The target was a VOC domain-containing protein, with this sequence: MILNHVSVGASDVVKAVGFYDSVLSTLSIKRAHYIENIAAAYGENFEFWVGSPCEGKATSSNGAHVAFNAPSKEAVDQFYARAIELGGSCAGKPGLRPEYGEAYYAAFVRDLDGNKIEAVSM

The starting binder was a 126-residue nanobody: DVQLVESGGGLVQAGGSLRLSCAASGFTYGIDFSYWGRQAPGKGREWVSGILEGGGFMAYASSVKGRFTISRDNAKNTLYLQMNNLKPEDTALYYCVKGALIRDPKTGKRRLVEYWGQGTQVTVSS

The two are predicted to dock like this:
Amino acid sequence: MILNHVSVGASDVVKAVGFYDSVLSTLSIKRAHYIENIAAAYGENFEFWVGSPCEGKATSSNGAHVAFNAPSKEAVDQFYARAIELGGSCAGKPGLRPEYGEAYYAAFVRDLDGNKIEAVSM
Amino acid sequence: DVQLVESGGGLVQAGGSLRLSCAASGFTYGIDFSYWGRQAPGKGREWVSGILEGGGFMAYASSVKGRFTISRDNAKNTLYLQMNNLKPEDTALYYCVKGALIRDPKTGKRRLVEYWGQGTQVTVSS
Repeated sequence: MILNHVSVGASDVVKAVGFYDSVLSTLSIKRAHYIENIAAAYGENFEFWVGSPCEGKATSSNGAHVAFNAPSKEAVDQFYARAIELGGSCAGKPGLRPEYGEAYYAAFVRDLDGNKIEAVSM
Repeated sequence: DVQLVESGGGLVQAGGSLRLSCAASGFTYGIDFSYWGRQAPGKGREWVSGILEGGGFMAYASSVKGRFTISRDNAKNTLYLQMNNLKPEDTALYYCVKGALIRDPKTGKRRLVEYWGQGTQVTVSS
């Protein structure tokens, strides 16, 4: 694997942790650690971080996103539904993406700070 | 033998300033995060401010924003908290926490190791 970890910024870390705890649990991804009011890490190897930026407010880069592996198509559906329920927004409904591969089934949402995230089952 | 030693506490009048230090020794690997907490008499612990090294994350509790500044001196492996415009409600035992992600060489899995200082007393008189 060429990525050690990735991170996204959050304006309200407490709310973001609530969002990511619930949304990532649909993919069987657990919070590894929470540094109160600073950041939370997810995955057994601390692969994904959400936290309060050192400078300025959290922003999201146009064209950037983070894709998480999903164990099933049902998990992709649950990821999407849960994210919308918790105040995220749609960036691509669950479905096949044949242009990426015949079995590529994915959903895209934006989190509470506009960070684009994806769940994908292959 | 990892040790964290806080210093810089004391008695100060409201409106005054103090600078707390947390010096670390005995670490055999890099520190990934550091933060300050406090505990007032008869109350639970309250998080104050912290830094996640390398990730660009830093935050302050709303009660201290604009008055407190966290910083580090990498050469001395020391964490600081500059406290300005102190108020009686800032009276507490202030403690630091430093932690590191370490990788188990056999499994490749990471775990977080945290160390806690014993604290330094800050008392703000009206």

The site combined strand residues of the target, including H33, I35, I38 and W49, with loops carrying N4, H5, E44 to F46 and S52 to C54. The nanobody initially met it with all three CDRs and framework W47. Numbering runs sequentially along each chain, without an antibody scheme. All structures and binding effects described here came from computation, and none was measured.

## Mutant 1

With G55L and A100V, predicted affinity improved greatly over the starting binder. In CDR2, G55 had made no steady contact, whereas leucine packed against target W49, whose broad indole ring suits a hydrophobic partner. Binder I31 also gained contact with target H5. CDR3 position 100 had no steady contact before or after, so leucine was the likelier contributor, though it was not tested alone. This mutant became the parent sequence.

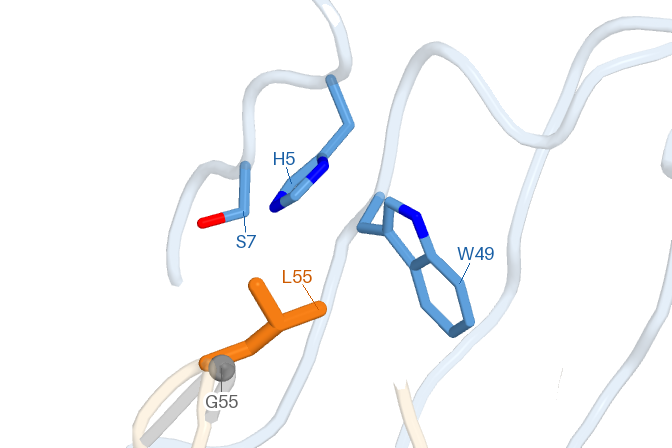
G55L beside target H5, S7 and W49, with the old side chain in gray, the new in orange and target residues in blue. These views use one predicted model apiece and draw its polar contacts as dashes; some don't hold up in repeat predictions, and the text doesn't count them.

## Mutant 2

After F33Y, L101V and L112H, the models showed a gain in affinity over the parent sequence. In CDR1, Y33 kept the packing on target I35 and added packing and a hydrogen bond with target H33, plausibly through its hydroxyl. In CDR3, V101 touched target W49 as well as F46, while position 112 stayed against target H33. Binder A59 lost its packing on target I38. All three mutations were carried forward, their separate effects unresolved.

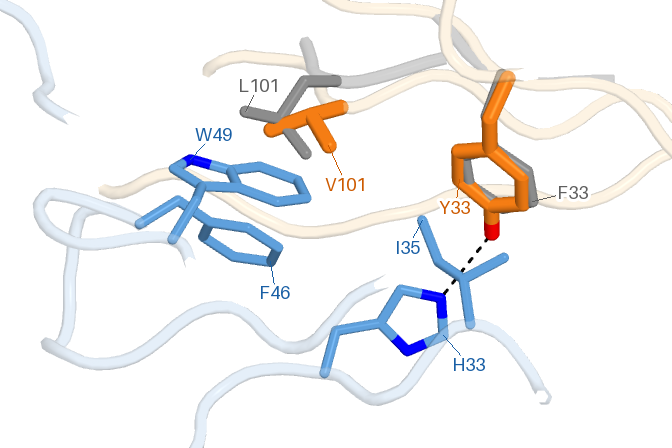
F33Y and L101V with target H33, I35, F46 and W49.

## Mutant 3

For A59G, V101F and R103S, the predicted binding outlook was negative. F101 reached target H33 and I35 in addition to F46 and W49, but binder Y33 stopped packing on H33, suggesting that the larger ring crowded a neighbor. S103 gave up arginine's faint contact with target N45, and CDR2 position 59 remained peripheral. The parent sequence was kept.

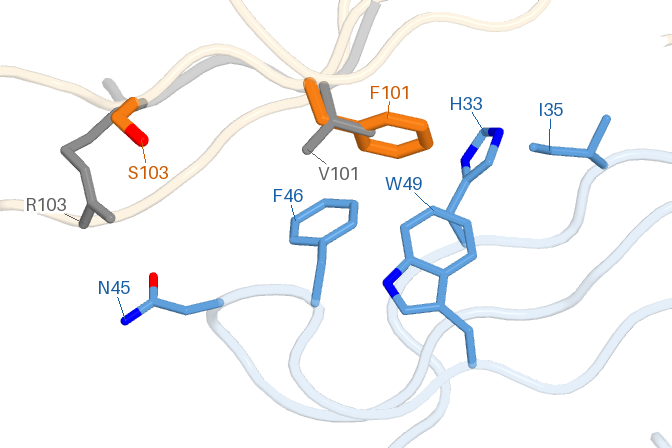
V101F and R103S with target H33, I35, N45, F46 and W49.

## Mutant 4

The binder bearing L55W, K109N and R111H was predicted to engage the target far less tightly than the parent sequence. W55 kept target W49 and reached H5, but binder I31 lost H5, perhaps displaced by the bulky ring. In CDR3, neutral N109 could not replace lysine's salt bridge to target E44, and H111 lost a marginal contact with F46. Binder W47 also left target E36. The mutations were dropped.

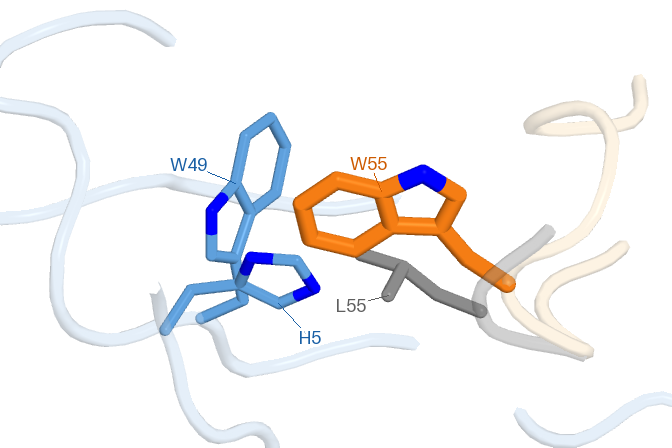
L55W with target H5 and W49.

## Mutant 5

S34I and M58L worsened predicted affinity and were not retained. In CDR2, L58 preserved methionine's backbone hydrogen bonds to target S52 and its packing on C54. In CDR1, I34 lost only serine's light touch on target I38. These contacts did not explain the decline.

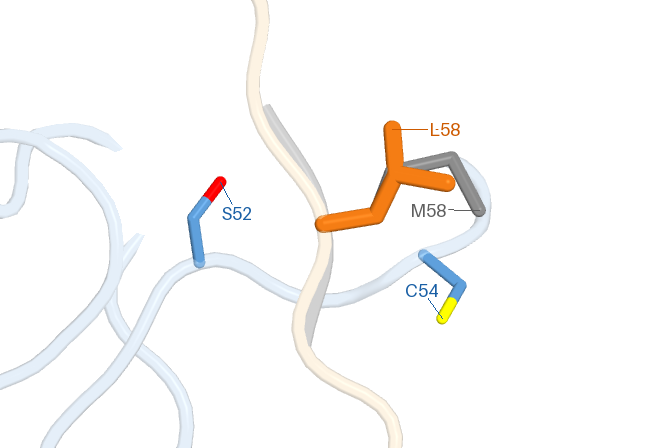
M58L with target S52 and C54.

## Mutant 6

I51L and R110S brought a computed loss in affinity, leaving the parent sequence in place. CDR2 position 51 only grazed target I38 with either side chain. In CDR3, S110 still packed on target N45 and F46 and bonded to N45 through its own backbone, but lost arginine's hydrogen bonds to N4 and the N45 backbone. Serine may have been too short to cover this loop well.

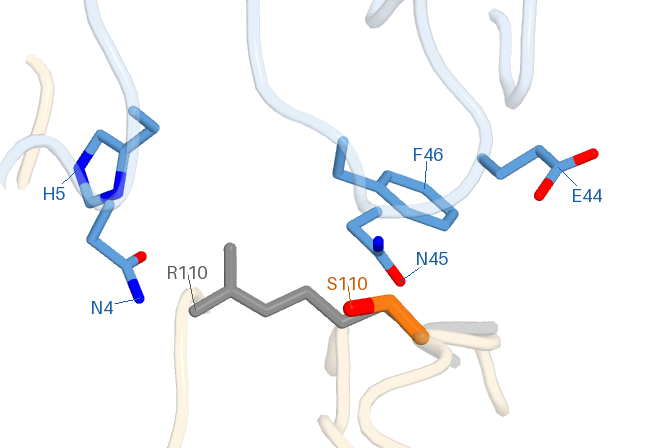
R110S with target N4, H5, E44, N45 and F46.

## Mutant 7

The modelled outlook for V101A with R110S was strongly negative. A101 held target F46 but no longer reached W49. S110 kept F46 and formed a backbone hydrogen bond with target E44, but lost N4 and N45, and the salt bridge from binder K109 to E44 disappeared. The decline exceeded that of the previous serine mutant, suggesting that alanine underfilled the space by the aromatic rings. Neither mutation was kept.

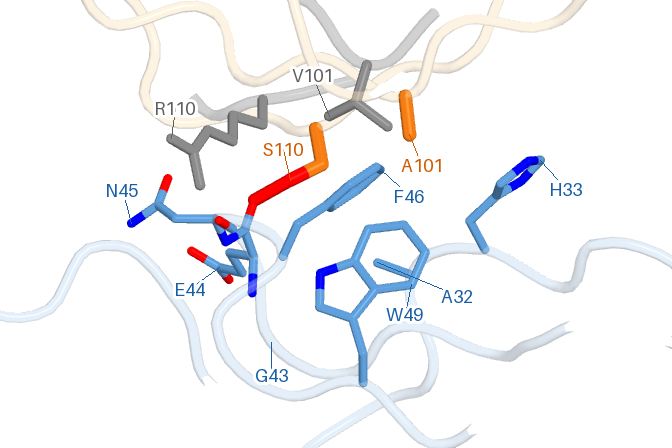
R110S and V101A with target A32, H33, G43, E44, N45, F46 and W49.

## Mutant 8

With L55P and F57G, the binder was expected to hold the target far less tightly than the parent sequence, and was rejected. No reliable pose emerged, so the new contacts were unknown. L55 had covered target W49, and F57 had lain across S7, A39, V50, G51 and S52. Glycine removed that ring, while proline may have distorted CDR2.

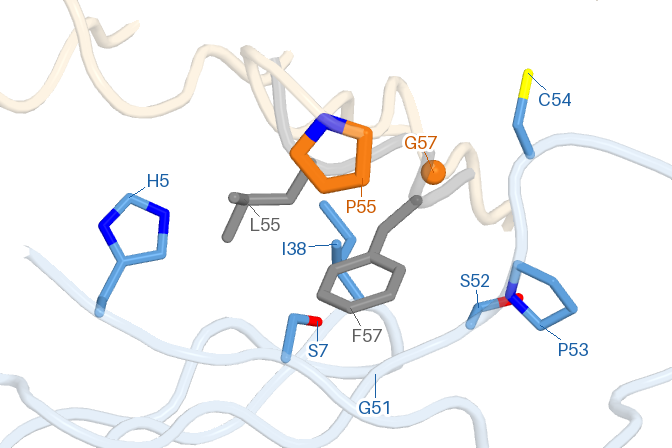
F57G and L55P with target H5, S7, I38, G51, S52, P53 and C54.

## Mutant 9

Predicted affinity fell sharply with G56V, F57L and R111I, and the parent sequence stood. Again the binder could not be placed with confidence. G56 had formed a backbone hydrogen bond with target C54, whereas R111 had only brushed F46. Leucine may have been a poor substitute for the flat F57 ring, although valine could also have strained the loop.

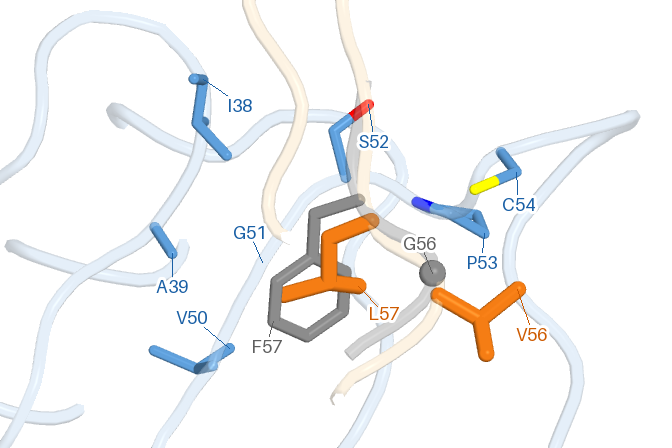
F57L and G56V with target I38, A39, V50, G51, S52, P53 and C54.

## Mutant 10

After Y33A and F57Q, the models showed a large loss in affinity, and both were discarded. The pose was too uncertain to assign contacts. Alanine removed the ring and hydroxyl that had met target H33 and I35, and glutamine put a polar amide where F57 had packed on the target's strands. Either could have undermined the interface.

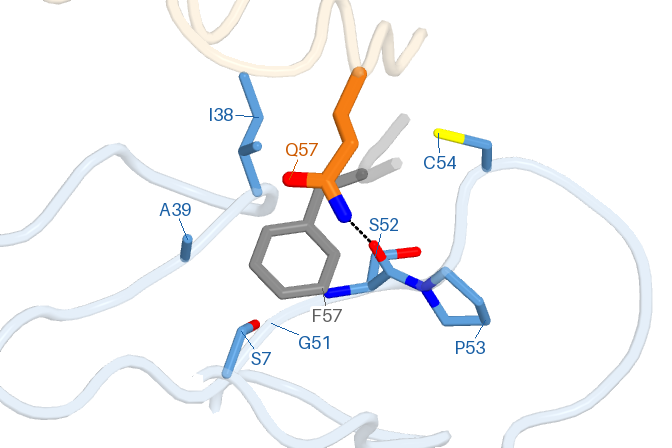
F57Q with target S7, I38, A39, G51, S52, P53 and C54.

## Mutant 11

Y35L, L52Q and R110G had a negative predicted outlook and were not adopted. Binder position 35 stayed marginal, while polar Q52 lost leucine's packing on target W49. G110 made backbone hydrogen bonds with target E44 and N45 but lost the N4 bond and the packing on N45 and F46. The K109 salt bridge also went. New contacts from binder F57, V101 and R103 to target W49, H33 and N4, respectively, apparently did not compensate.

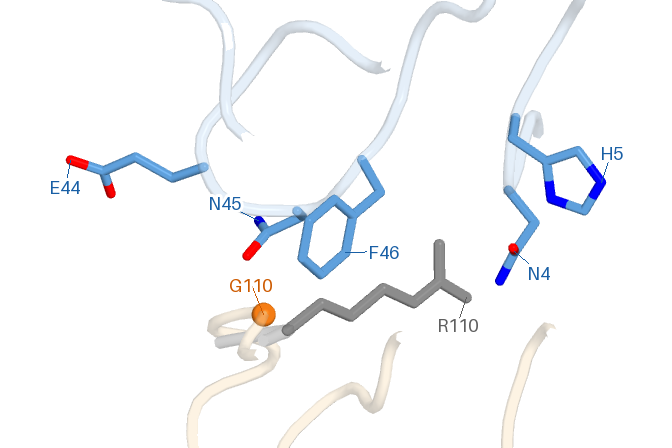
R110G with target N4, H5, E44, N45 and F46.

## Mutant 12

The binder carrying I31F and R111T was modelled as binding much less tightly than the parent sequence, which was retained. In CDR1, I31 had packed on target H5 and W49, but F31 made no steady contact. Binder V101 also lost W49, and R110 lost its backbone's bond to target N45. Position 111 still only skimmed target F46, so a poorly fitting ring at 31 was the likelier cause.

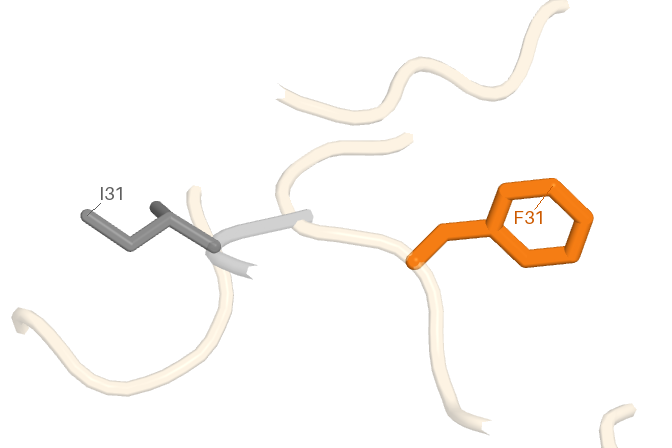
I31F, with the old binder laid onto the new pose and no target residue near enough to draw.

## Mutant 13

R110K and H112V improved predicted affinity. K110 kept the packing on target N45 and F46, exchanging arginine's hydrogen bonds to N4 and N45 for a backbone bond with E44. V112 added target F46 to its contact with H33, and binder R103 gained a hydrogen bond to N45. Arginine's bonds were thus dispensable in this combination, perhaps because lysine retained a long, flexible chain and valine suited the aromatic surface. This mutant became the parent sequence.

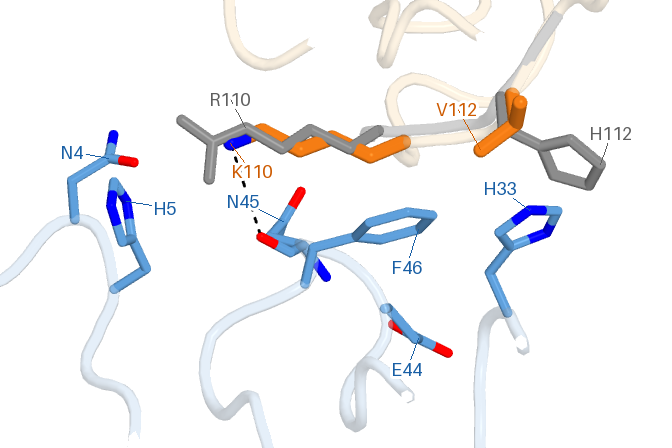
R110K and H112V with target N4, H5, H33, E44, N45 and F46.

## Mutant 14

Y33S, G56S and R103Y produced a large computed loss in affinity and were set aside. S33 still touched target I35 but lost both packing and hydrogen bonding with H33, so a hydroxyl without the ring's reach seemed insufficient. Y103 lost the hydrogen bond to target N45, although binder K110 gained one through its backbone. S56 preserved the backbone bond with target C54.

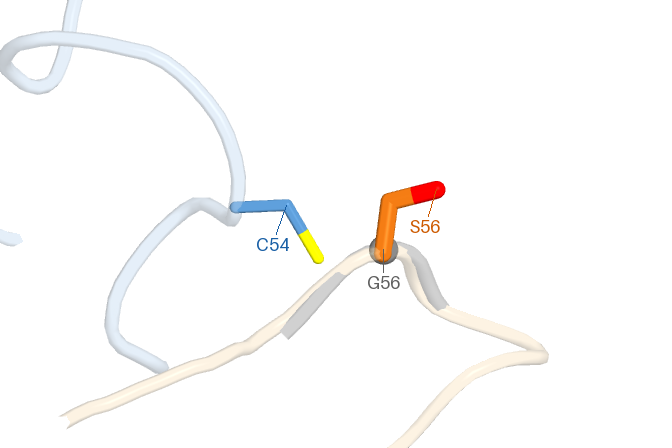
G56S with target C54.

## Mutant 15

For G56V and K110Y, the predicted outlook was markedly negative. V56 kept the bond with target C54 and added packing there, while binder L55 gained target S7. Y110 still packed on target N45 and F46 but lost the backbone bond with E44. Binder K109 lost E44 entirely and R103 lost its N45 bond, suggesting that the rigid ring unsettled CDR3. The parent sequence was unchanged.

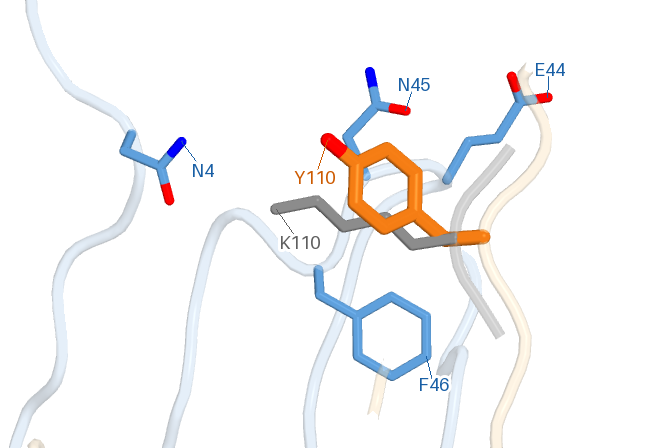
K110Y with target N4, E44, N45 and F46.

## Mutant 16

With L52I and R111I, the binder was predicted to engage the target about as tightly as the parent sequence. I52 packed on target I38 instead of W49, apparently an even exchange of hydrophobic partners. Position 111 remained at the fringe of target F46. Neither mutation was carried forward.

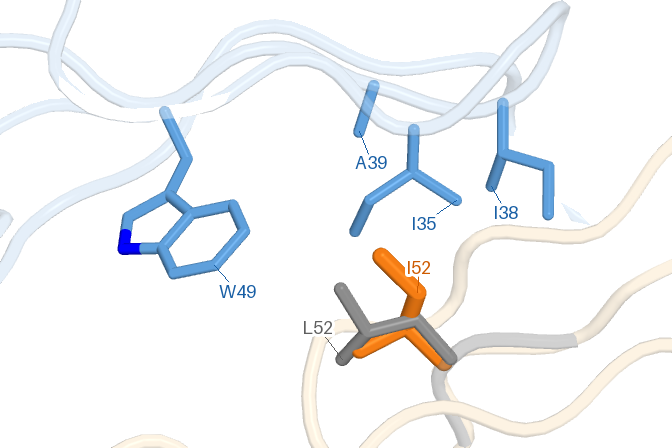
L52I with target I35, I38, A39 and W49.

## The best design and the target's preferences

Mutant 13 was best overall, with a confidently modelled interface and far better predicted binding than the start. It carried F33Y, G55L, A100V, L101V, R110K and L112V: DVQLVESGGGLVQAGGSLRLSCAASGFTYGIDYSYWGRQAPGKGREWVSGILEGLGFMAYASSVKGRFTISRDNAKNTLYLQMNNLKPEDTALYYCVKGVVIRDPKTGKKRVVEYWGQGTQVTVSS

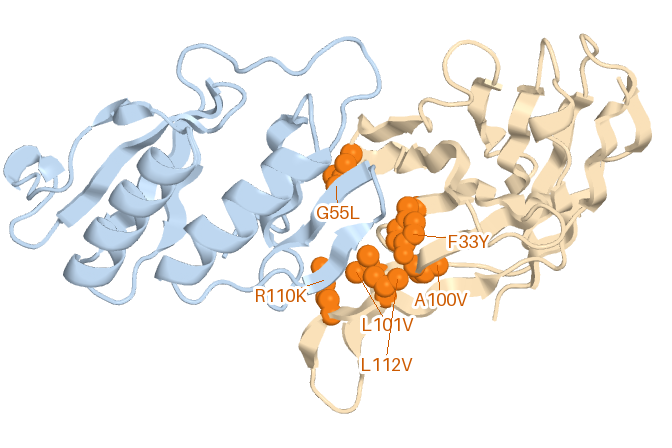
The final complex, with the target pale blue, the binder pale orange and side chains that differ from the start as orange spheres.

The predictions favored medium-sized aliphatic side chains around target W49 and F46, supplied by binder I31, L52, L55, V101 and V112. They favored tyrosine at binder 33 against target H33 and I35, and phenylalanine at 57 across the strands. The backbones of binder G56 and M58 paired with target C54 and S52, while framework W47 covered target E36 to I38. At the target's E44 to F46 loop, the preferred residues were long and basic: K109 for the salt bridge, K110 for packing and R103 for a hydrogen bond.

Because mutations always came in groups, the cautions remained inferences. The predictions argued against replacing F57 or G56, shrinking binder 33, 101 or 110, making 52 polar, or putting aromatic rings at 31, 55, 101 or 110. Every mutant seen to lose the salt bridge to target E44 had weaker predicted binding, and extra contacts did not rescue those that lost established ones.